# Side-chain replacements in a nanobody against a cysteine-rich CPCC domain protein

An acidic protein surface poses a chemical problem for a binder, because carboxylates that leave water need new polar partners, while nonpolar groups between them need a close fit. The site considered here, on a cysteine-rich CPCC domain-containing protein from Gammaproteobacteria, mixed aspartates and glutamates with aromatic and aliphatic side chains on strands and loops. All structures and outcomes below were computed, and none was measured.

Target sequence: MVKDNKIMDRFVSMEKHGCPICGYSDITVLDDFNLTTYEICECCGSESGVEYDQYSTPEAITKVRNEWVVEKRCEWWGDKSSIPKDWVPYSQMKSAGIKVPNRD

Starting nanobody (VHH): DVQLVESGGGVVQPGGSLRLSCVASGYAVSSLGGGWYRQAPGKEREKVAHIRISGRTLYADSAKGRFTISRDESKNTVYLQMNSLRPEDTAAYYCRAYLSETNTLYWGQGTLVTVSS

In silico complex, binder last:
């Protein structure tokens, strides 16, 4: 590996699988090289490489999530026929390890 | 280089249909993540439809039941079939493709769709 004289290396801690915004599991958001895939989450509509990228801070991710949760009221973005059976957005986020502010 | 050329836009009355085509060159369409976006004057560009490399399709709520995205590998083309068109569908429609090999997005130049009575 050749050292670059630019800014120091940035860590990529984002999971490759699963939407970091809403916790929807059937999406790959980073490829094998930790680069954004530009996949659109059918649940929240967020696009890897547009609304966030591999370097987005937890604060930036939270901002995007709050827009979906508060302004969009957790509305399914895609075709409503694709909504999983018994889908509950807060349960989905909890299963993905996402803590939603001011919610038990 | 990947190049994307849209066609099929035009003027149509409400309830009408159009089929948009996005011809790719430089790479097989089956190796590209593809999608259609639109932008009406004075509005932000919005996602309309996407087809994953796997062939799985995704639609914005505004498009489902009326629009169908598909691809034809023999013609290296991605289509957007638009039915039951409404005045609010009036926009410039853009094809987009993603090439993971180079981490590069490619956009077409757009094709104008006008739905007016």
């Amino acid at each position: 590996m050749v050292k670059d004289n630019k800014i120091m290396d940035r860590f990529v801690s984002m999971e490759k699988h699963g939407c970091p915004i809403c916790g929807y599991s059937d999406i790959t958001v980073l490829d094998d090289f930790n680069l954004t895939t530009y996949e659109i989450c059918e649940c929240c509509g967020s696009e890897s490489g547009v609304e966030y990228d591999q370097y987005s801070t937890p604060e930036a991710i939270t901002k995007v999530r709050n827009e979906w949760v508060v302004e969009k009221r957790c509305e399914w973005w895609g075709d409503k026929s694709s909504i999983p059976k018994d889908w509950v957005p807060y349960s989905q986020m909890k299963s993905a390890g996402i803590k939603v502010p001011n919610r038990d | 280089d990947v190049q994307l050329v849209e066609s099929g836009g035009g003027v149509v009355q409400p309830g009408g249909s159009l089929r948009l085509s996005c011809v790719a060159s430089g790479y097989a369409v089956s190796s590209l993540g593809g999608g259609w976006y639109r932008q009406a004057p004075g509005k932000e560009r919005e996602k309309v439809a996407h087809i994953r490399i796997s062939g799985r399709t995704l639609y914005a709520d505004s498009a489902k039941g009326r629009f169908t995205i598909s691809r034809d590998e023999s013609k290296n083309t991605v289509y957007l079939q638009m039915n039951s068109l409404r005045p609010e569908d009036t926009a410039a429609y853009y094809c987009r493709a993603y090439l993971s090999e180079t981490n590069t997005l490619y956009w077409g130049q757009g094709t104008l769709v006008t739905v007016s009575s």

Residues were numbered sequentially along each chain, without an antibody numbering scheme. Every replacement was in the binder, and each candidate was built on and compared with the current lead, initially the starting nanobody.

## 1. R96Y

In the binder's CDR3, R96 formed a salt bridge with target E47 and a hydrogen bond to the backbone of target Y38. With tyrosine there, the candidate ranked worse. Its placement on the target was uncertain, but loss of the positive charge facing E47 was a plausible cause.

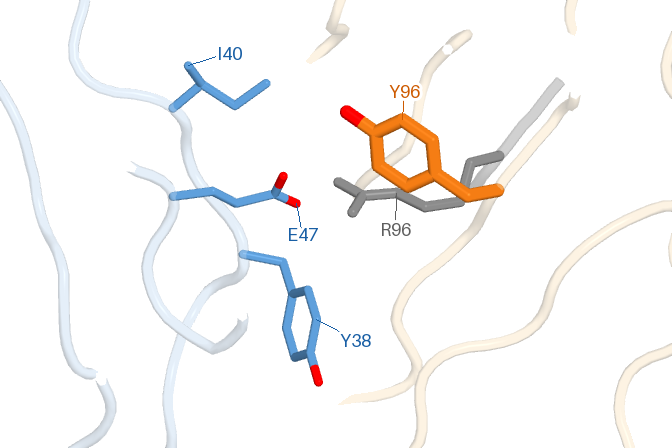
R96Y beside target Y38, I40 and E47, with the old side chain gray, the new one orange and target residues blue. The close-ups each come from a single predicted structure, whose polar contacts are dashed; the discussion ignores those that don't recur across predictions.

## 2. R52F/N103D

R52 in CDR2 paired with target E39 and hydrogen-bonded to the backbone of target D26, while N103 in CDR3 rested on target L35. Predicted binding was reduced, and no reliable pose emerged. Both replacements made the binder more negative near an acidic surface, although their effects could not be separated.

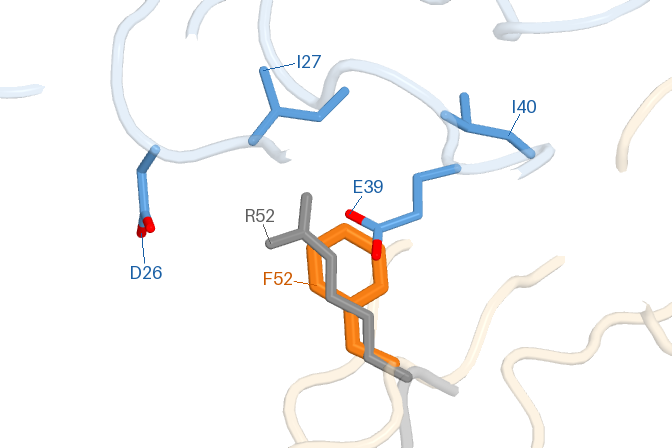
R52F with target D26, I27, E39 and I40.

## 3. R56K/N103H

R56 in CDR2 formed salt bridges with target D26 and E42, and N103 lay against target L35. This candidate came out ahead in the prediction and became the current lead. K56 preserved the salt bridges, while H103 kept the L35 contact and added hydrogen bonds to the side chain and backbone of target T36. Those bonds offered a possible explanation, but neither replacement was tried alone.

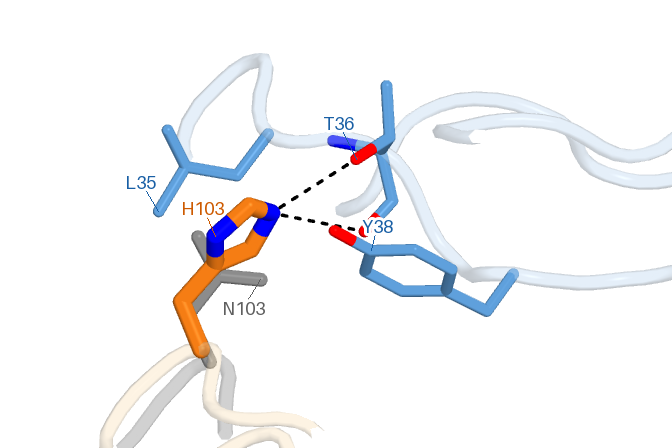
N103H with target L35, T36 and Y38.

## 4. T102L

T102 in CDR3 had no persistent contact with the target. Predicted binding was essentially unchanged, so the lead stayed. Leucine made no lasting contact either, and the neighboring H103 exchanged its hydrogen bonds to target T36 for bonding to target D31, suggesting some freedom in its choice of partner.

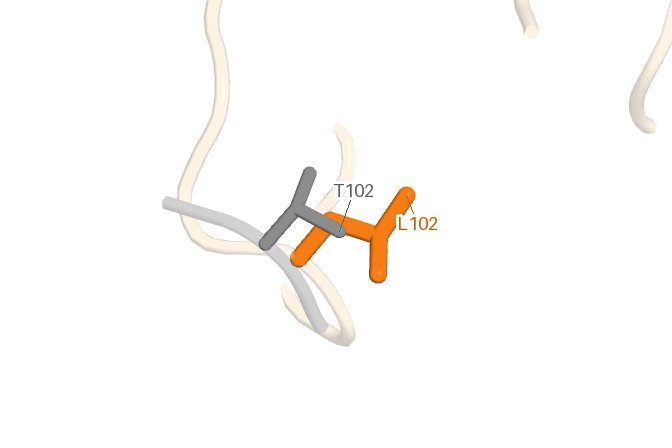
T102L, with no target residue near enough to draw.

## 5. L58H/Y59F

In CDR2, L58 packed against target E42, and Y59 only grazed target W77, G78 and D79. The pair ranked far worse and gave no dependable pose. A polar ring may have fitted poorly in place of leucine, though loss of the tyrosine hydroxyl could also have contributed.

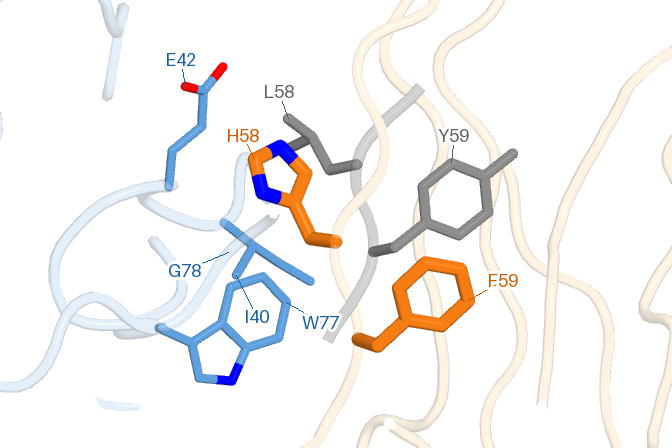
L58H/Y59F with target I40, E42, W77 and G78.

## 6. L105Y

L105 in CDR3 rested against the ring of target Y38. The candidate ranked about level with the lead and was not retained. Tyrosine also packed against Y38, so either side chain apparently served. Among shifts elsewhere, binder R52 gained contacts with target D26 and I27 and binder K64 paired with target D79, while binder Y98 and H103 lost their bonds to the target T36 backbone.

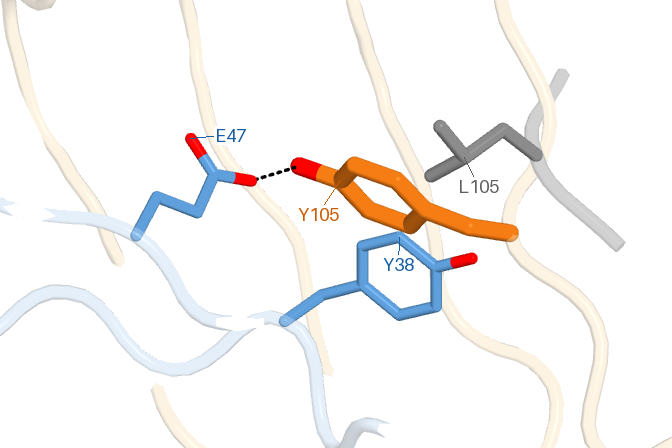
L105Y with target Y38 and E47.

## 7. L58E/R96Y

L58 contacted target E42, and R96 supplied a countercharge to target E47. Replacing both was predicted to impair binding severely, and the complex could not be modelled with confidence. R96Y had already been unfavorable alone, and E58 may have added repulsion from E42.

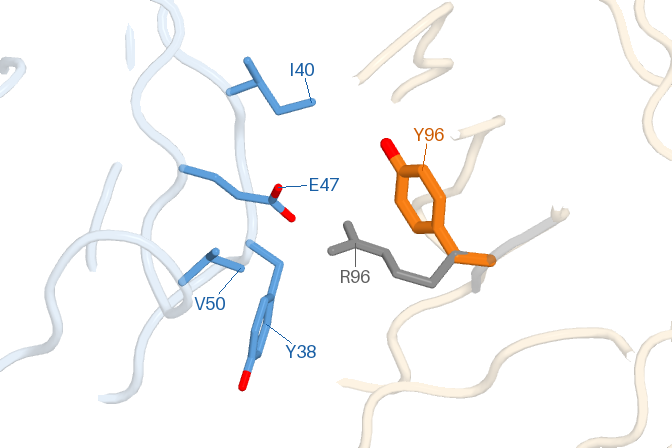
R96Y, laid onto the earlier design's pose, with target Y38, I40, E47 and V50.

## 8. R52K/L58M

In the current lead, R52 packed and paired with target E39 and hydrogen-bonded to the backbone of target I40, while L58 lay on target E42. Predicted affinity stayed about the same, and the lead was kept. K52 only brushed target D26, E39 and E42, M58 maintained the packing on E42, and binder K47 gained a salt bridge with target E47. Flexible, nonpolar methionine appeared to be an adequate substitute for leucine.

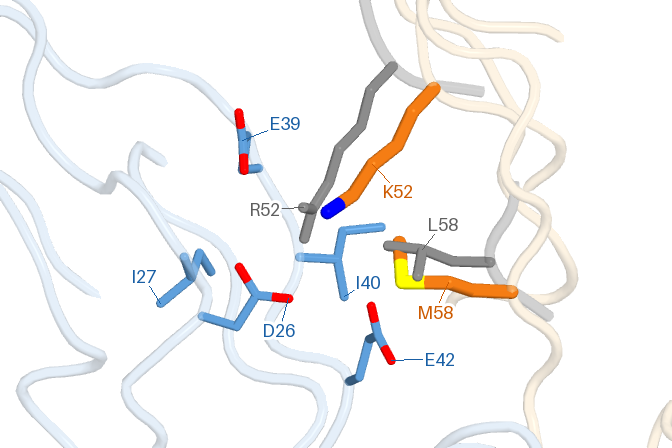
R52K/L58M with target D26, I27, E39, I40 and E42.

## 9. Y98F/L105F

Y98 in CDR3 hydrogen-bonded to the backbone of target T36 and packed against target T37 and Y38, the latter also touched by L105. The candidate came out behind in the prediction, with an unresolved pose. Removal of the Y98 hydroxyl may have mattered, but F105 could not be excluded as a cause.

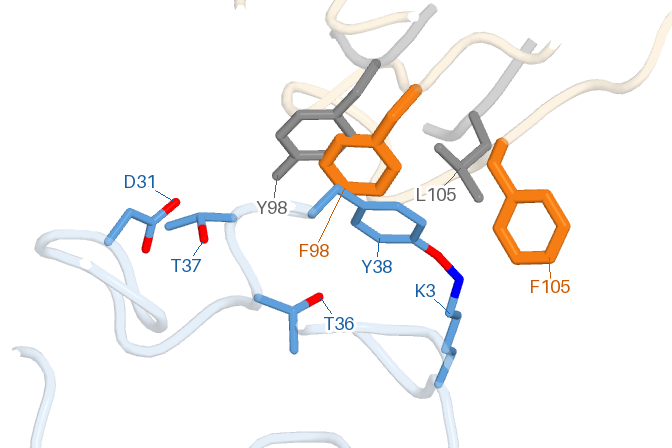
Y98F/L105F with target K3, D31, T36, T37 and Y38.

## 10. L58Y

Here L58, which packed against target E42, was replaced alone. Predicted affinity was much lower, and no trustworthy pose was obtained. Since methionine had been accommodated, the bulk and rigidity of the ring were the likely difficulty.

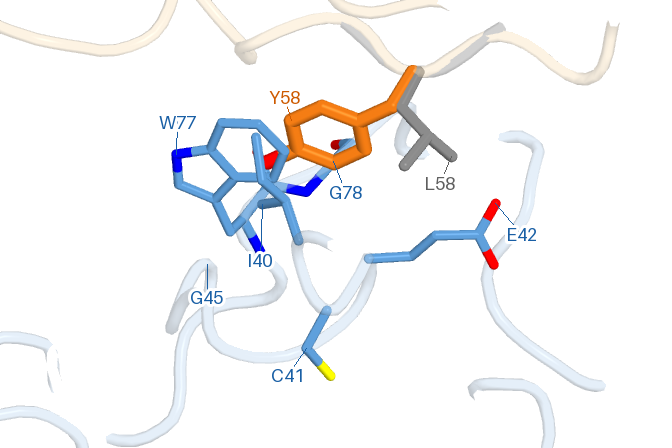
L58Y, laid onto the earlier design's pose, with target I40, C41, E42, G45, W77 and G78.

## 11. L58E/Y98D

L58 lay against target E42, and Y98 contacted target T36, T37 and Y38. The candidate ranked worse and could not be positioned reliably. Adding carboxylates to an already acidic interface, while giving up nonpolar packing, probably accounted for this, with each replacement's share unknown.

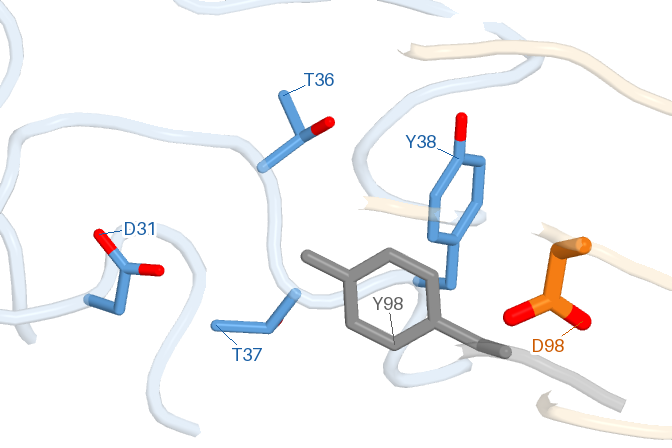
Y98D with target D31, T36, T37 and Y38.

## 12. R96H/Y98V

Within CDR3, R96 paired with target E47, and Y98 lay along target T36 to Y38. Predicted binding was reduced, and the binding geometry remained uncertain. Histidine, shorter than arginine and mostly neutral, was unlikely to sustain the salt bridge, and valine had no hydroxyl to offer. Either loss could have been responsible.

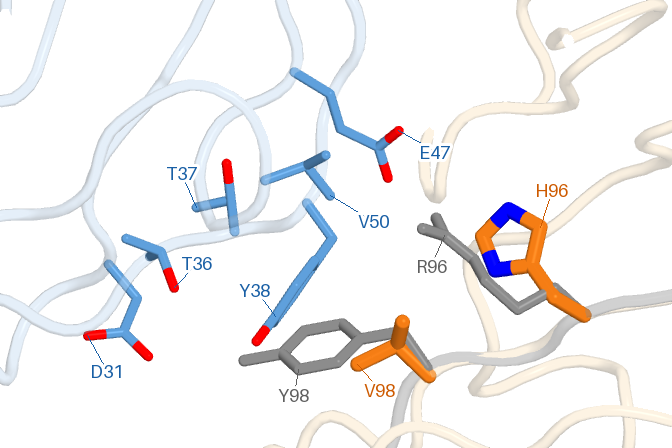
R96H/Y98V, laid onto the earlier design's pose, with target D31, T36, T37, Y38, E47 and V50.

## 13. L58R/Y59L

L58 packed on target E42, while Y59 lay at the fringe of target W77 to D79. These replacements were predicted to impair binding and yielded no convincing pose. An arginine near E42 was not enough to help, perhaps because position 58 needed nonpolar fit more than charge, although Y59L confounded that reading.

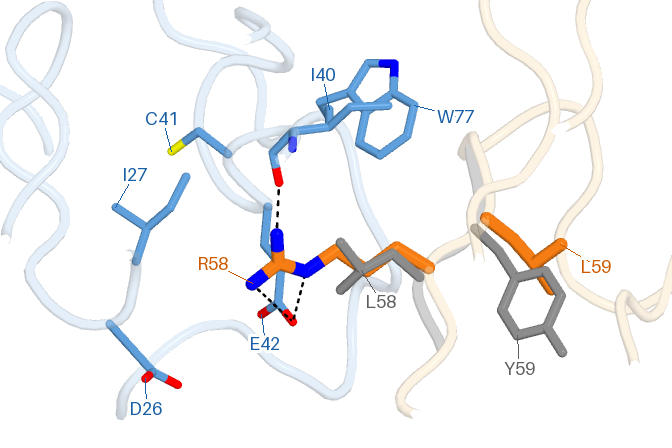
L58R/Y59L with target D26, I27, I40, C41, E42 and W77.

## 14. R52L/Y98S

R52 engaged target E39 and the I40 backbone, and Y98 engaged target T36, T37 and Y38. Predicted binding was about unchanged, and the lead remained. L52 scarcely reached E39, and S98 retained only packing against Y38. New contacts from binder D61 to target K80 and from binder K64 to target D79 may have compensated. In this combination, neither original side chain was indispensable.

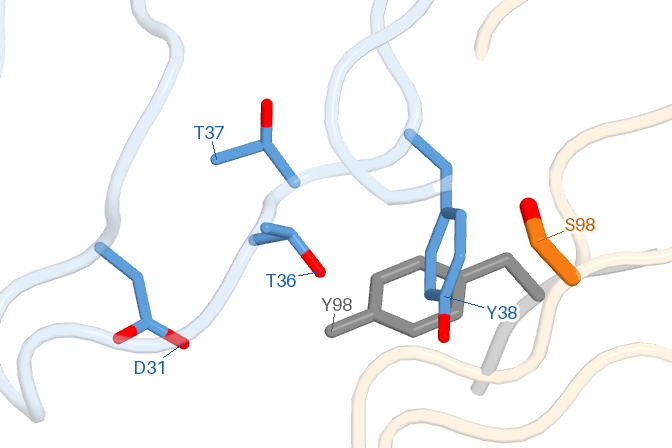
Y98S with target D31, T36, T37 and Y38.

## 15. H50V

H50 in CDR2 packed against target I40. The candidate came out roughly even in the prediction and was set aside. Valine made only glancing contact with I40, suggesting that close packing there contributed little. Elsewhere, binder D61 gained packing on target K80, and binder Y98 lost it on target T37.

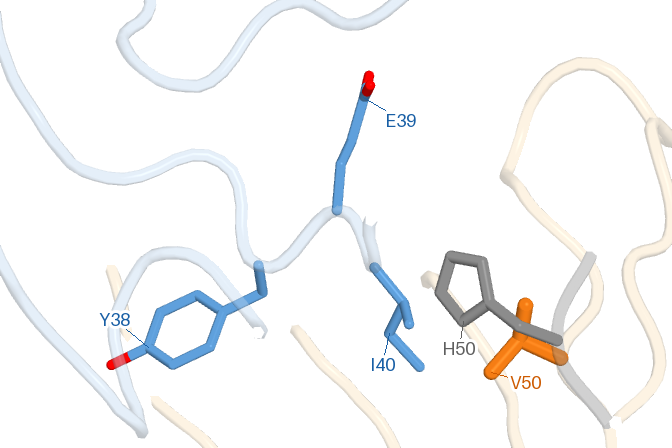
H50V with target Y38, E39 and I40.

## 16. H103L

H103 rested on target L35 and hydrogen-bonded to target T36. With leucine in its place, predicted affinity was lower and the pose was poorly defined. Leucine could offer packing but no side-chain hydrogen bonds, which suggested that this position benefited from a polar group.

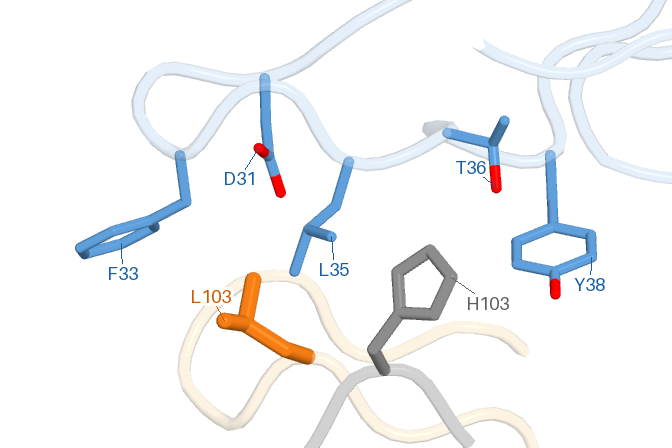
H103L with target D31, F33, L35, T36 and Y38.

## 17. G34L/I53L

Neither G34 in CDR1 nor I53 in CDR2 touched the target consistently. Predicted binding was improved, and the candidate became the current lead. Neither leucine made steady contact, although binder K64 gained a salt bridge with target D79. That bridge had also appeared in candidates with no predicted gain, so the contacts did not explain the result. Altered packing within the nanobody was possible, with neither replacement isolated.

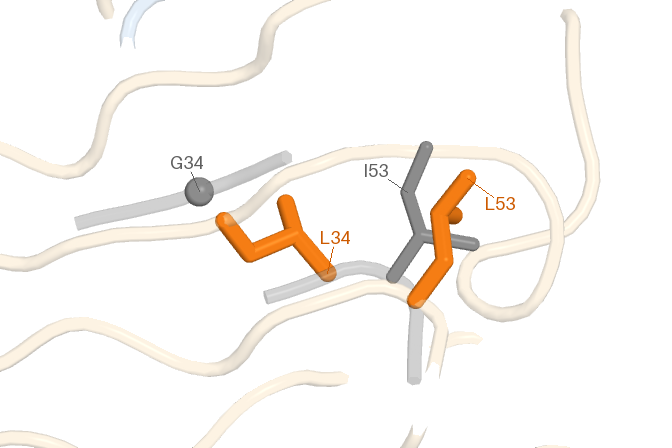
G34L/I53L, with no target residue near enough to draw.

## 18. R52M

R52 still packed and paired with target E39 and bonded to the target I40 backbone. Methionine there ranked far worse. It kept the E39 packing without the polar bonds, while binder L58 gained contact with target I40 and binder D61 lost a backbone hydrogen bond to target W77. Lost charge alone was an incomplete explanation, because R52L had been tolerated alongside Y98S in the previous lead. The cost may have depended on the surrounding sequence.

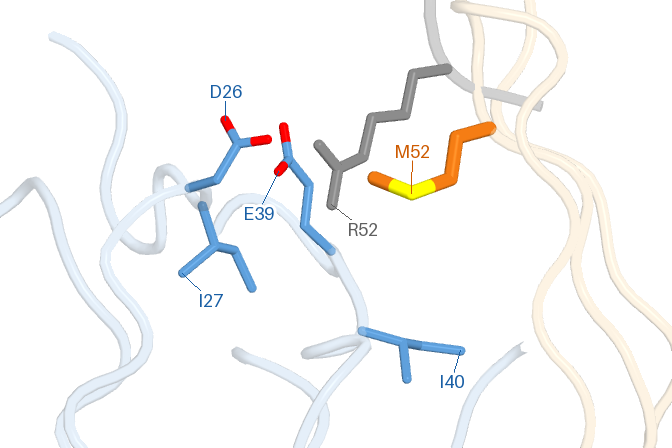
R52M with target D26, I27, E39 and I40.

## 19. T57I

T57, between K56 and L58 in CDR2, had no lasting target contact. The candidate came out far ahead in the prediction and became the lead. Isoleucine also stayed clear of the target, but binder R52 gained a hydrogen bond to the target D26 backbone. Binder D61 gained one to the target K80 backbone, while approaching the like charge of target D79. The effect was probably indirect, perhaps through better support of the CDR2 conformation.

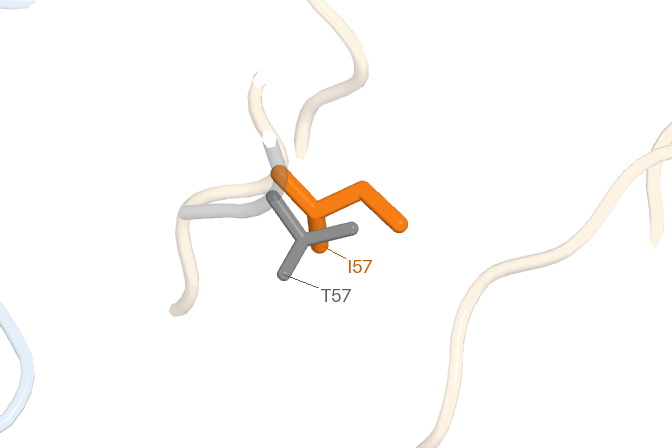
T57I, with no target residue near enough to draw.

## The final design and what the target favored

The best design carried G34L/I53L/R56K/T57I/N103H. It ranked far better than the starting nanobody, and its interface was predicted with confidence.

Final sequence: DVQLVESGGGVVQPGGSLRLSCVASGYAVSSLGLGWYRQAPGKEREKVAHIRLSGKILYADSAKGRFTISRDESKNTVYLQMNSLRPEDTAAYYCRAYLSETHTLYWGQGTLVTVSS

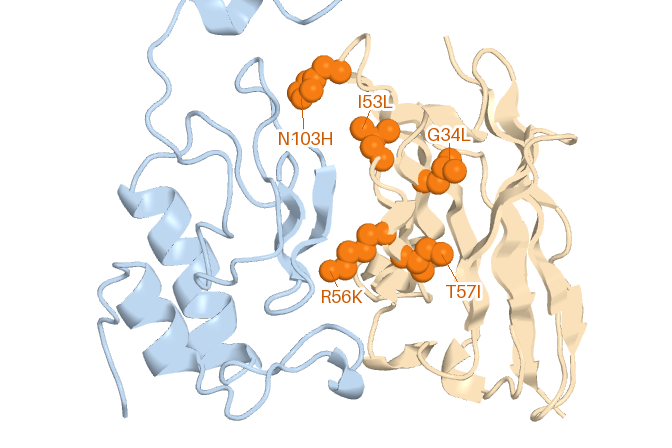
The final complex, with the target pale blue, the binder pale orange and side chains that differ from the start shown as orange spheres.

The predictions favored positive binder side chains facing the target's carboxylates: R96 at E47, lysine or arginine at position 56 between D26 and E42, and R52 at E39, although the need for R52 varied with context. They also favored leucine or methionine at binder position 58 against target E42, and histidine at 103, which combined packing on target L35 and Y38 with hydrogen bonds to T36. Binder Y98 and L105 covered target Y38, with tyrosine tolerated at 105 and serine at 98 alongside R52L. Positions 50 and 102 accepted the aliphatic replacements tried.

The binder framework completed the modelled interface, though these residues were never varied. Y37 bonded to target E47, and K47 paired with target E51 while packing on I40 and W77. Binder A60 also lay on target W77, and binder D61 and K64 paired with target K80 and D79, respectively. Just outside the contact surface, the predictions favored isoleucine at binder position 57 and the leucine pair at 34 and 53.

On the binder, the predictions argued against tyrosine at 58 or 96, methionine at 52 and leucine at 103. Less directly, because the evidence came from paired replacements, they disfavored histidine or charged residues at 58 and added carboxylates facing this acidic site.